# Side-chain swaps in a minibinder against a Ysc84 actin-binding domain

A surface rich in glycine gives a binder few side chains to grip. The site considered here, on the Ysc84 actin-binding domain-containing protein of Caulobacter sp. Root655, posed this problem: its glycine-rich strands lay among aromatic and aliphatic groups, beside a helix bearing both acidic and nonpolar residues.

Target sequence: MEGKLPDEKIDRAVKTMESWATSWPCDGEIGAVFFTATVNLHATVNGVPLKFFGNAGGIFGLGGDKIGGVLFSDNILALFFNTKTFEYHGFPHYTGVVFFDDDFNVLGHFEGDGIGLAGGLGGGLGGWNWDG

Starting sequence of the 93-residue minibinder: SKELIEEIVELLLNMSKEELEELADKVFNRTFSYGAYHAVRIFVRRILRKLENATREGKKEFFESFLEVLGDEQLNVILDAIKEVKAERKKKQ

Predicted complex (target, then binder):
Amino acid sequence: MEGKLPDEKIDRAVKTMESWATSWPCDGEIGAVFFTATVNLHATVNGVPLKFFGNAGGIFGLGGDKIGGVLFSDNILALFFNTKTFEYHGFPHYTGVVFFDDDFNVLGHFEGDGIGLAGGLGGGLGGWNWDG
Amino acid sequence: SKELIEEIVELLLNMSKEELEELADKVFNRTFSYGAYHAVRIFVRRILRKLENATREGKKEFFESFLEVLGDEQLNVILDAIKEVKAERKKKQ
Repeated sequence: MEGKLPDEKIDRAVKTMESWATSWPCDGEIGAVFFTATVNLHATVNGVPLKFFGNAGGIFGLGGDKIGGVLFSDNILALFFNTKTFEYHGFPHYTGVVFFDDDFNVLGHFEGDGIGLAGGLGGGLGGWNWDG
Repeated sequence: SKELIEEIVELLLNMSKEELEELADKVFNRTFSYGAYHAVRIFVRRILRKLENATREGKKEFFESFLEVLGDEQLNVILDAIKEVKAERKKKQ
């Protein structure tokens, strides 16, 4: 039986991302090969160096690029400890990553500054760890 | 190819919000674990919300920017999924 996320939860996730104000500079690298991509992000949050690594399946081009941007979250501890899945989207002027727990509550998102990233749309498993 | 992108853009512009969500289901359901698929659904809903008030020209430019980063194999996956959505809707009529 196909498990679909309820519309209410989808709408709540969108609304939650629109309300976040707390942010940190964040850098990373995306590599894509047609139907798979890797996402690596790095941020220093209140003096603590954090890294994200994730593998996505989806529809992508071919390439790799460095990305700069901003990490948003109003609950950084939940982001660090509870991130299980993510979504990556790479369009000119609209590049980002969204982080979820295992119930698909949104824990944070990354908004990229650049263009020329490995383009596409997908999602997968990933997590945040100490970068020390 | 440019011709393939133009074909897909025209098809996408004529699809309803519900059809576009079904398209995303077709494209991404086959290649993801259950969890990753739902993450993509949230992105799709967010994009459709942003496009709600866009002009046809604005929507066209958005779809072109996404499709232009893909190769023909990926474009054909999307095209085939569009055809499946349309075929399934005809059977339900």

All structures and binding outcomes described here were computed, and none was measured experimentally. Each mutant was compared with the template, the best design up to that point. Swaps always refer to binder residues.

## R46Y + F62Y + Q74D + V77I

In the starting binder, R46 on helix 3 touched target V14, and F62 on helix 4 met target F91. On helix 5, Q74 and V77 shared target F35 and I59. The mutant was predicted to bind worse. It could not be placed reliably on the target, so no contact explained the loss.

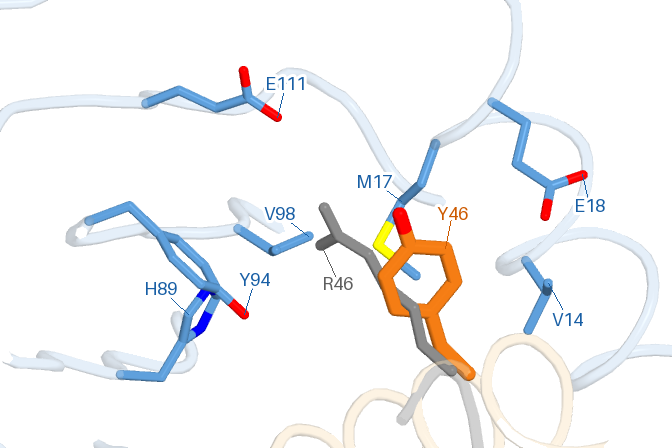
R46Y near target V14, M17 and E18, with the old side chain in gray, the new one in orange and target residues in blue. Only one of the repeated predictions is pictured each time, with dashes for its possible hydrogen bonds; a bond that most other predictions lack is treated as absent in the text.

## D25N + H38Q + S65F + V69M

Binder D25, on helix 2, formed a salt bridge with target K4, and H38, on helix 3, hydrogen-bonded to the backbone of target L5. On helix 4, S65 and V69 touched target P92 and G119, respectively. Predicted binding worsened greatly, and no dependable pose emerged. Losing a charge pair or crowding the target's loops may have contributed.

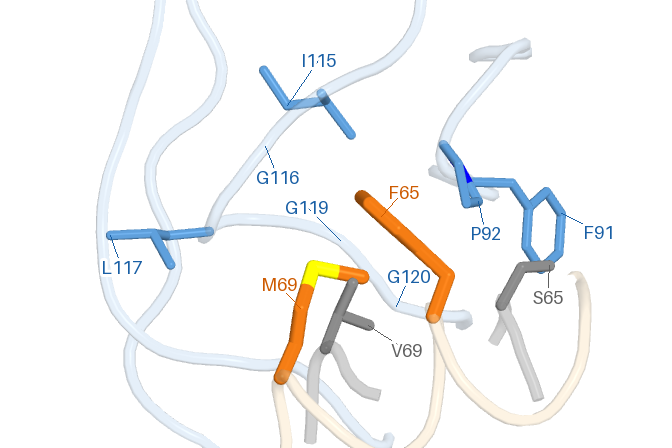
V69M and S65F beside target P92, G116 and G119.

## Y37F + F66H + Q74E + V77A

Binder Y37 grazed target G3 and K4, while F66, on helix 4, lay against target F91, G120 and L121. Binder Q74 and V77 covered target F35 and I59. The computed outlook for binding was strongly negative. The pose was uncertain, but a polar histidine, an added charge and a shortened side chain plausibly suited these nonpolar patches poorly.

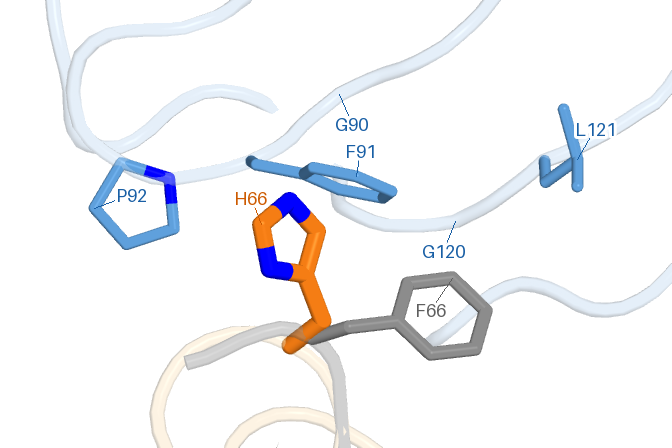
F66H, laid onto the template's pose, near target F91, G120 and L121.

## F28K + Y34I + R45K

On helix 2, F28 rested on target G58, I59 and L121. On helix 3, Y34 brushed target G3 and F104, and R45 paired with target D7 and D11. Predicted recognition was poorer than the template's, with no trustworthy placement. Lysine may have been a poor substitute for either a flat nonpolar ring or an arginine spanning two carboxylates.

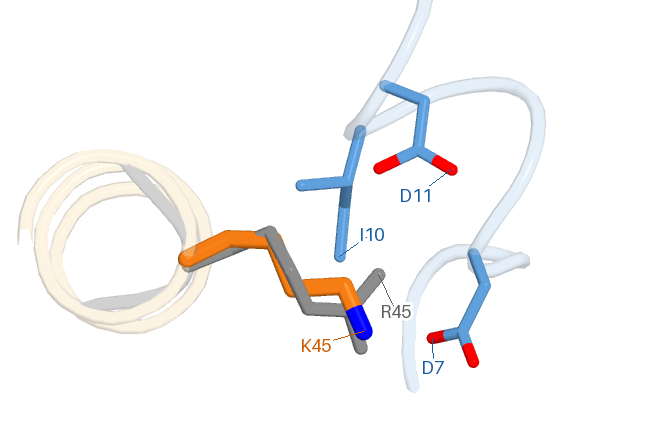
R45K beside target D7, I10 and D11.

## R46Y

This mutant changed only binder R46, which touched V14 on the target's helix. The predicted effect was to improve binding, and R46Y entered the template. The tyrosine kept target V14 and also reached M17 and E18, suggesting that a broad ring covered this helix face better than a flexible, charged chain. The earlier loss with R46Y therefore depended on the accompanying swaps.

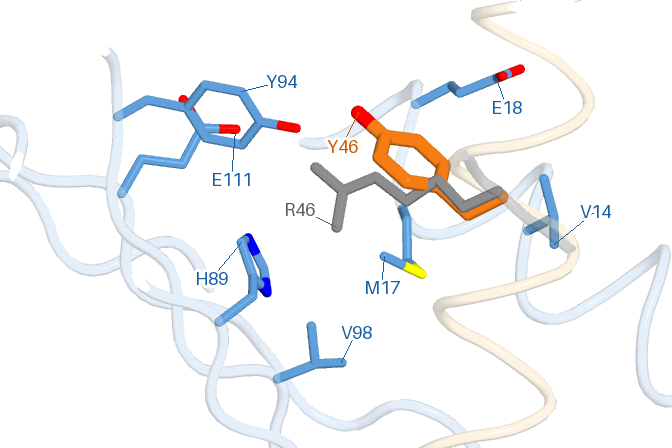
R46Y with target V14, M17, E18 and H89.

## R30M + Y46A + L70M + I78R

Binder Y46 covered target V14, M17 and E18, and the loop residue L70 lay on target I59 and F60. Binder R30 and I78 only skimmed target G3 and I59, respectively. The complex was predicted to form far less readily, and its geometry was unresolved. Removing the tyrosine ring was a likely contributor, though its effect was not isolated.

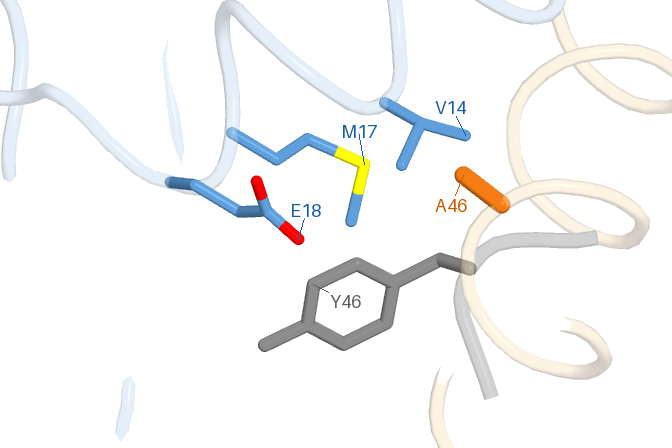
Y46A, laid onto the template's pose, facing target V14, M17 and E18.

## A39L + I42V + Y46I + V77I

Along helix 3, A39 touched target F100, I42 sat among target L5, I10, A13 and F100, and Y46 lay along the target's helix. Binder V77 met target F35 and I59. This mutant was modelled as a worse binder. Although L39 reached further, to target residues including T85 and F104, V42 lost target L5 and I10, I46 lost target E18, and I77 lost target I59. Added bulk at one position apparently did not offset thinner packing elsewhere.

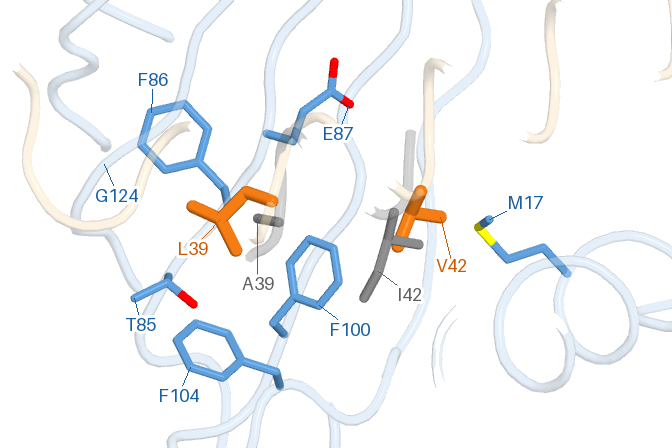
I42V and A39L near target T85, E87, F100 and F104.

## Y34K + F43Y + S65D + E68S

Binder F43, on helix 3, lay across target E87, H89, F91 and L121. Binder Y34 grazed target L125, S65 touched target P92, and E68 had no stable partner. Predicted binding improved, and all four swaps were carried forward.

Y43 kept the ring's contacts and added a hydrogen bond to target Y94. Binder K34 met target E2, while D65 and, faintly, S68 touched target P92. The new hydroxyl or the lysine near an acidic residue may have helped, but their effects could not be separated.

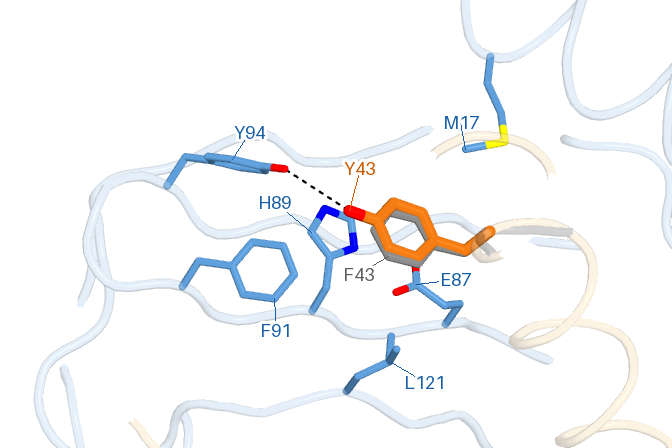
F43Y among target E87, H89, F91, Y94 and L121.

## N29Q + A39R + K50S + E73H

Binder A39 sat against target E87 and F100, and E73 against target F35, whereas N29 and K50 made no lasting contact. The predicted binding outlook was much poorer. R39 hydrogen-bonded to target T85 but no longer touched E87, H73 kept target F35, and the other two positions stayed unengaged. Arginine may have been too large so near the target's strands, although the contacts alone did not explain so great a loss.

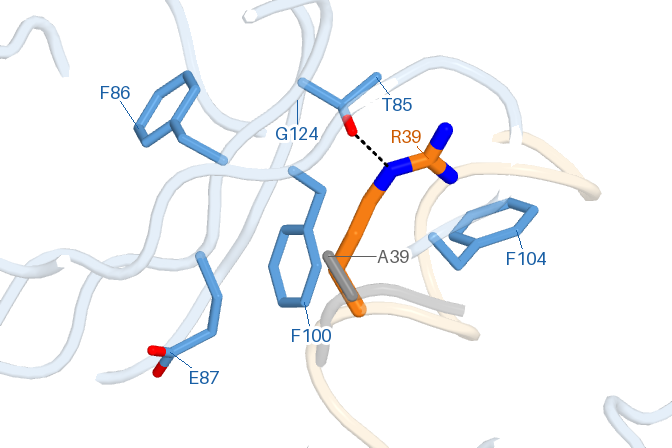
A39R beside target T85, F86, F100 and F104.

## N29Y + G35A + H38N + A39S

The binder loop residue N29 had no steady partner. On helix 3, G35 brushed target T85 and F104, H38 touched target L5 and F104, and A39 met target E87 and F100. Predicted recognition improved over the template, which took up all four swaps.

Y29 hydrogen-bonded to the target backbone at E2, N38 at G3 and L5, and S39 at F86. Binder A35 settled against target T85, G124 and L125. The gain plausibly arose from pairing exposed backbone groups while adding little bulk to helix 3, though no single swap could be credited.

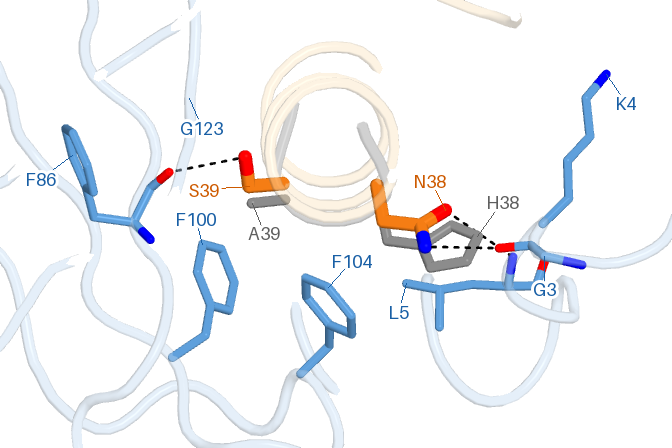
H38N and A39S with target G3, L5, F86 and F100.

## S39H + Y46L + D65F + Q74M

Binder S39 bonded to the backbone of target F86, and Y46 covered the target's helix. Binder D65 touched target P92 and H93, and Q74 met target F34, F35 and I59. Together, the swaps sharply reduced predicted binding. Without a reliable pose, crowding at position 39 and loss of the ring at 46 remained only possible causes.

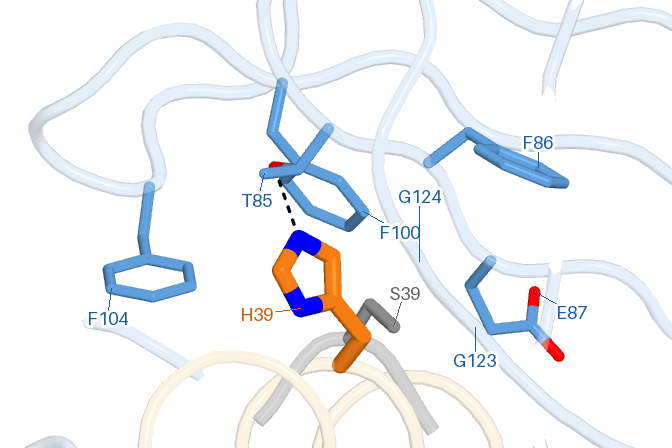
S39H near target F86, E87 and F100.

## I42K + Y43F + F66Y + E73I

Binder I42 occupied a pocket formed by target L5, I10, A13, F100 and F104, and Y43 hydrogen-bonded to target Y94. Binder F66 touched target F91 and L121, and E73 touched target F35. The complex was expected to form much less readily.

K42 kept the same neighbours and bonded to the backbone of target F104, but placing a charge in this nonpolar pocket was probably costly. F43 lost the bond to target Y94, while Y66 and I73 retained their predecessors' partners.

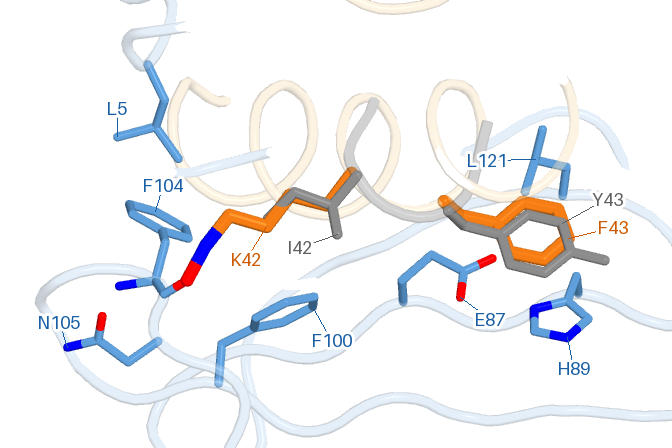
I42K and Y43F among target L5, H89, F100 and F104.

## A36G + N38H + S39D + I42L

All four swaps fell on helix 3, where A36 touched target G123, N38 and S39 bonded to the target backbone, and I42 filled the nonpolar pocket. The mutant was predicted to bind far worse. Positions 38 and 39 lost their hydrogen bonds, G36 kept only faint contact, and L42 missed target L5 and F104. Repulsion between binder D39 and target E87 may have compounded these losses.

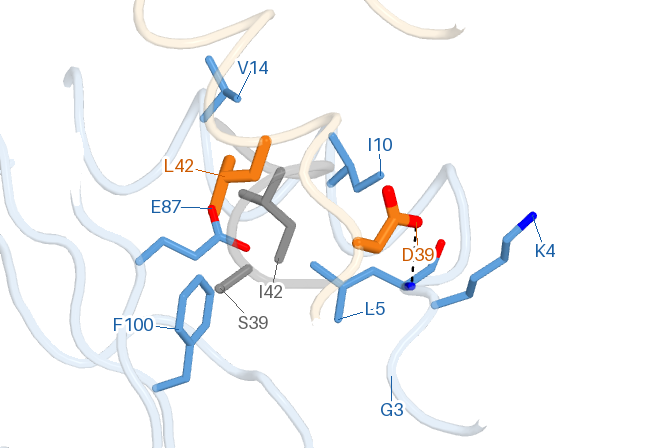
I42L and S39D near target L5, I10, E87 and F100.

## R45H

Binder R45 formed salt bridges with target D7 and D11 and leaned on I10 and V14 of the same helix. With histidine in its place, computed binding worsened. H45 retained only target I10, and binder N38 also lost its bond to target L5. Being shorter and mostly neutral, histidine presumably lacked both the reach and the charge for the acidic pair.

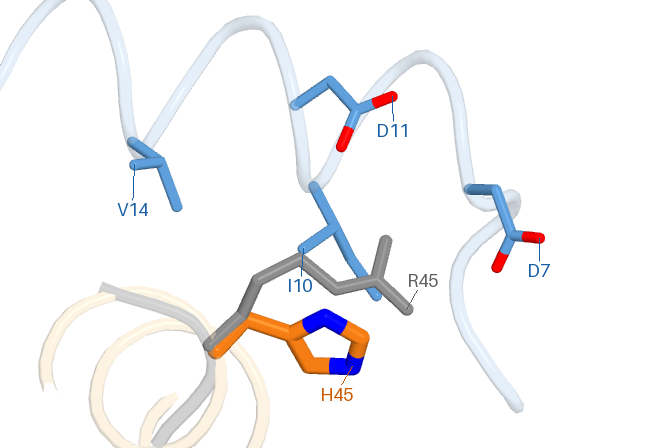
R45H facing target D7, I10, D11 and V14.

## F28L + Y37D + N38F + Q74W

Binder F28 lay on target G58, L121 and G122, Y37 touched target K4, and N38 bonded to target G3 and L5. Binder Q74 met target F34, F35 and I59. The modelled outlook for binding was strongly unfavorable.

W74 gained backbone hydrogen bonds to target F34 and F60. However, L28 touched only target I59, D37 disengaged, and F38 lost the asparagine's bonds. A loosened hold on the target's N-terminus and strands probably outweighed any local gain.

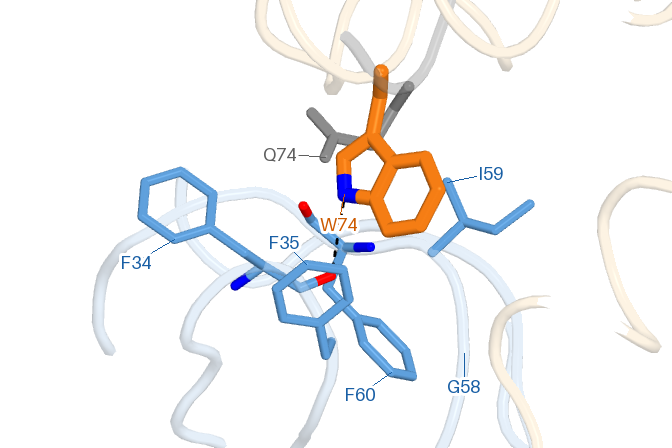
Q74W beside target F34, F35, I59 and F60.

## K50Q + V69G + E84A

Binder V69, at the end of helix 4, touched target P92 and G119, while K50 and E84 had no persistent partners. Predicted recognition was better than the template's, and all three swaps were kept.

G69 formed a backbone-to-backbone hydrogen bond with target G61, perhaps because removing the side chain allowed a closer approach. Q50 grazed target E18 and A84 remained free, but neither could be excluded as a contributor. The gain came despite the loss of the bond between binder Y43 and target Y94.

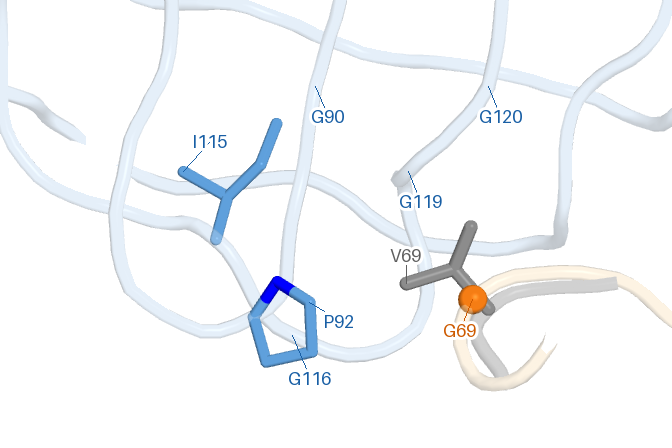
V69G near target P92, G116 and G119.

## R30Q + A35K + I42L + R45A

Binder R30 paired with target E2, and R45 with target D7 and D11. Binder A35 touched target T85 and G124, and I42 filled its pocket. The predicted effect was a large reduction in binding. K35 gained a salt bridge to target D102, but Q30 and A45 lost steady contact and L42 kept only target F104. The new charge pair apparently could not replace the lost salt bridges and packing.

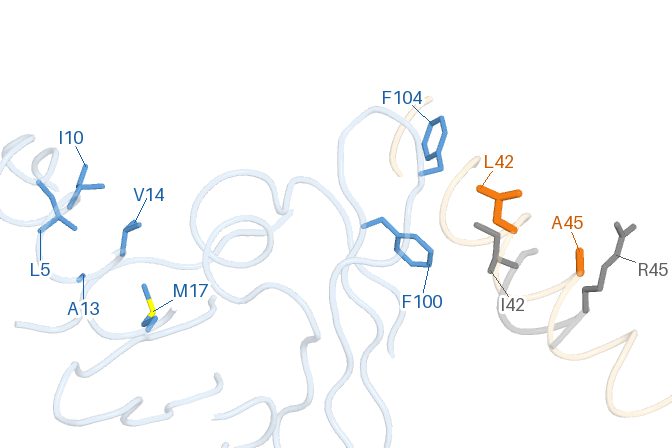
I42L and R45A with target L5, I10, V14 and F104.

## The resulting design and the preferences of the site

The best design combined N29Y + Y34K + G35A + H38N + A39S + F43Y + R46Y + K50Q + S65D + E68S + V69G + E84A. It was predicted to bind far better than the starting design, with a confidently modelled interface.

Final sequence: SKELIEEIVELLLNMSKEELEELADKVFYRTFSKAAYNSVRIYVRYILRQLENATREGKKEFFEDFLSGLGDEQLNVILDAIKAVKAERKKKQ

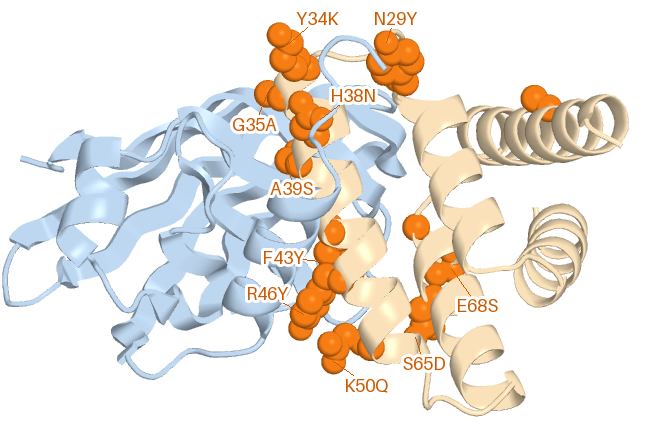
The final complex, with the target in pale blue, the binder in pale orange and side chains that differ from the start as orange spheres.

The predictions favored an interface centred on binder helix 3. The firmest evidence, from single swaps, supported tyrosine at 46 over target V14, M17 and E18, and arginine at 45 against target D7 and D11. Combined swaps suggested isoleucine at 42 for the nonpolar pocket, asparagine at 38 and serine at 39 for the target backbone, and alanines at 35 and 36 over the glycine-rich strand.

Around this core, the favored design kept rings at binder positions 28, 43 and 66 near target L121, and L70 and Q74 against target I59. Its Y29 and G69 supplied further hydrogen bonds to the target backbone.

The predictions disfavored mutants with bulk or charge at 39, a replacement for I42 or R45, or an aliphatic residue at 46, although most of these swaps were tested only in combination. New hydrogen bonds and salt bridges did not rescue mutants that also disturbed this core.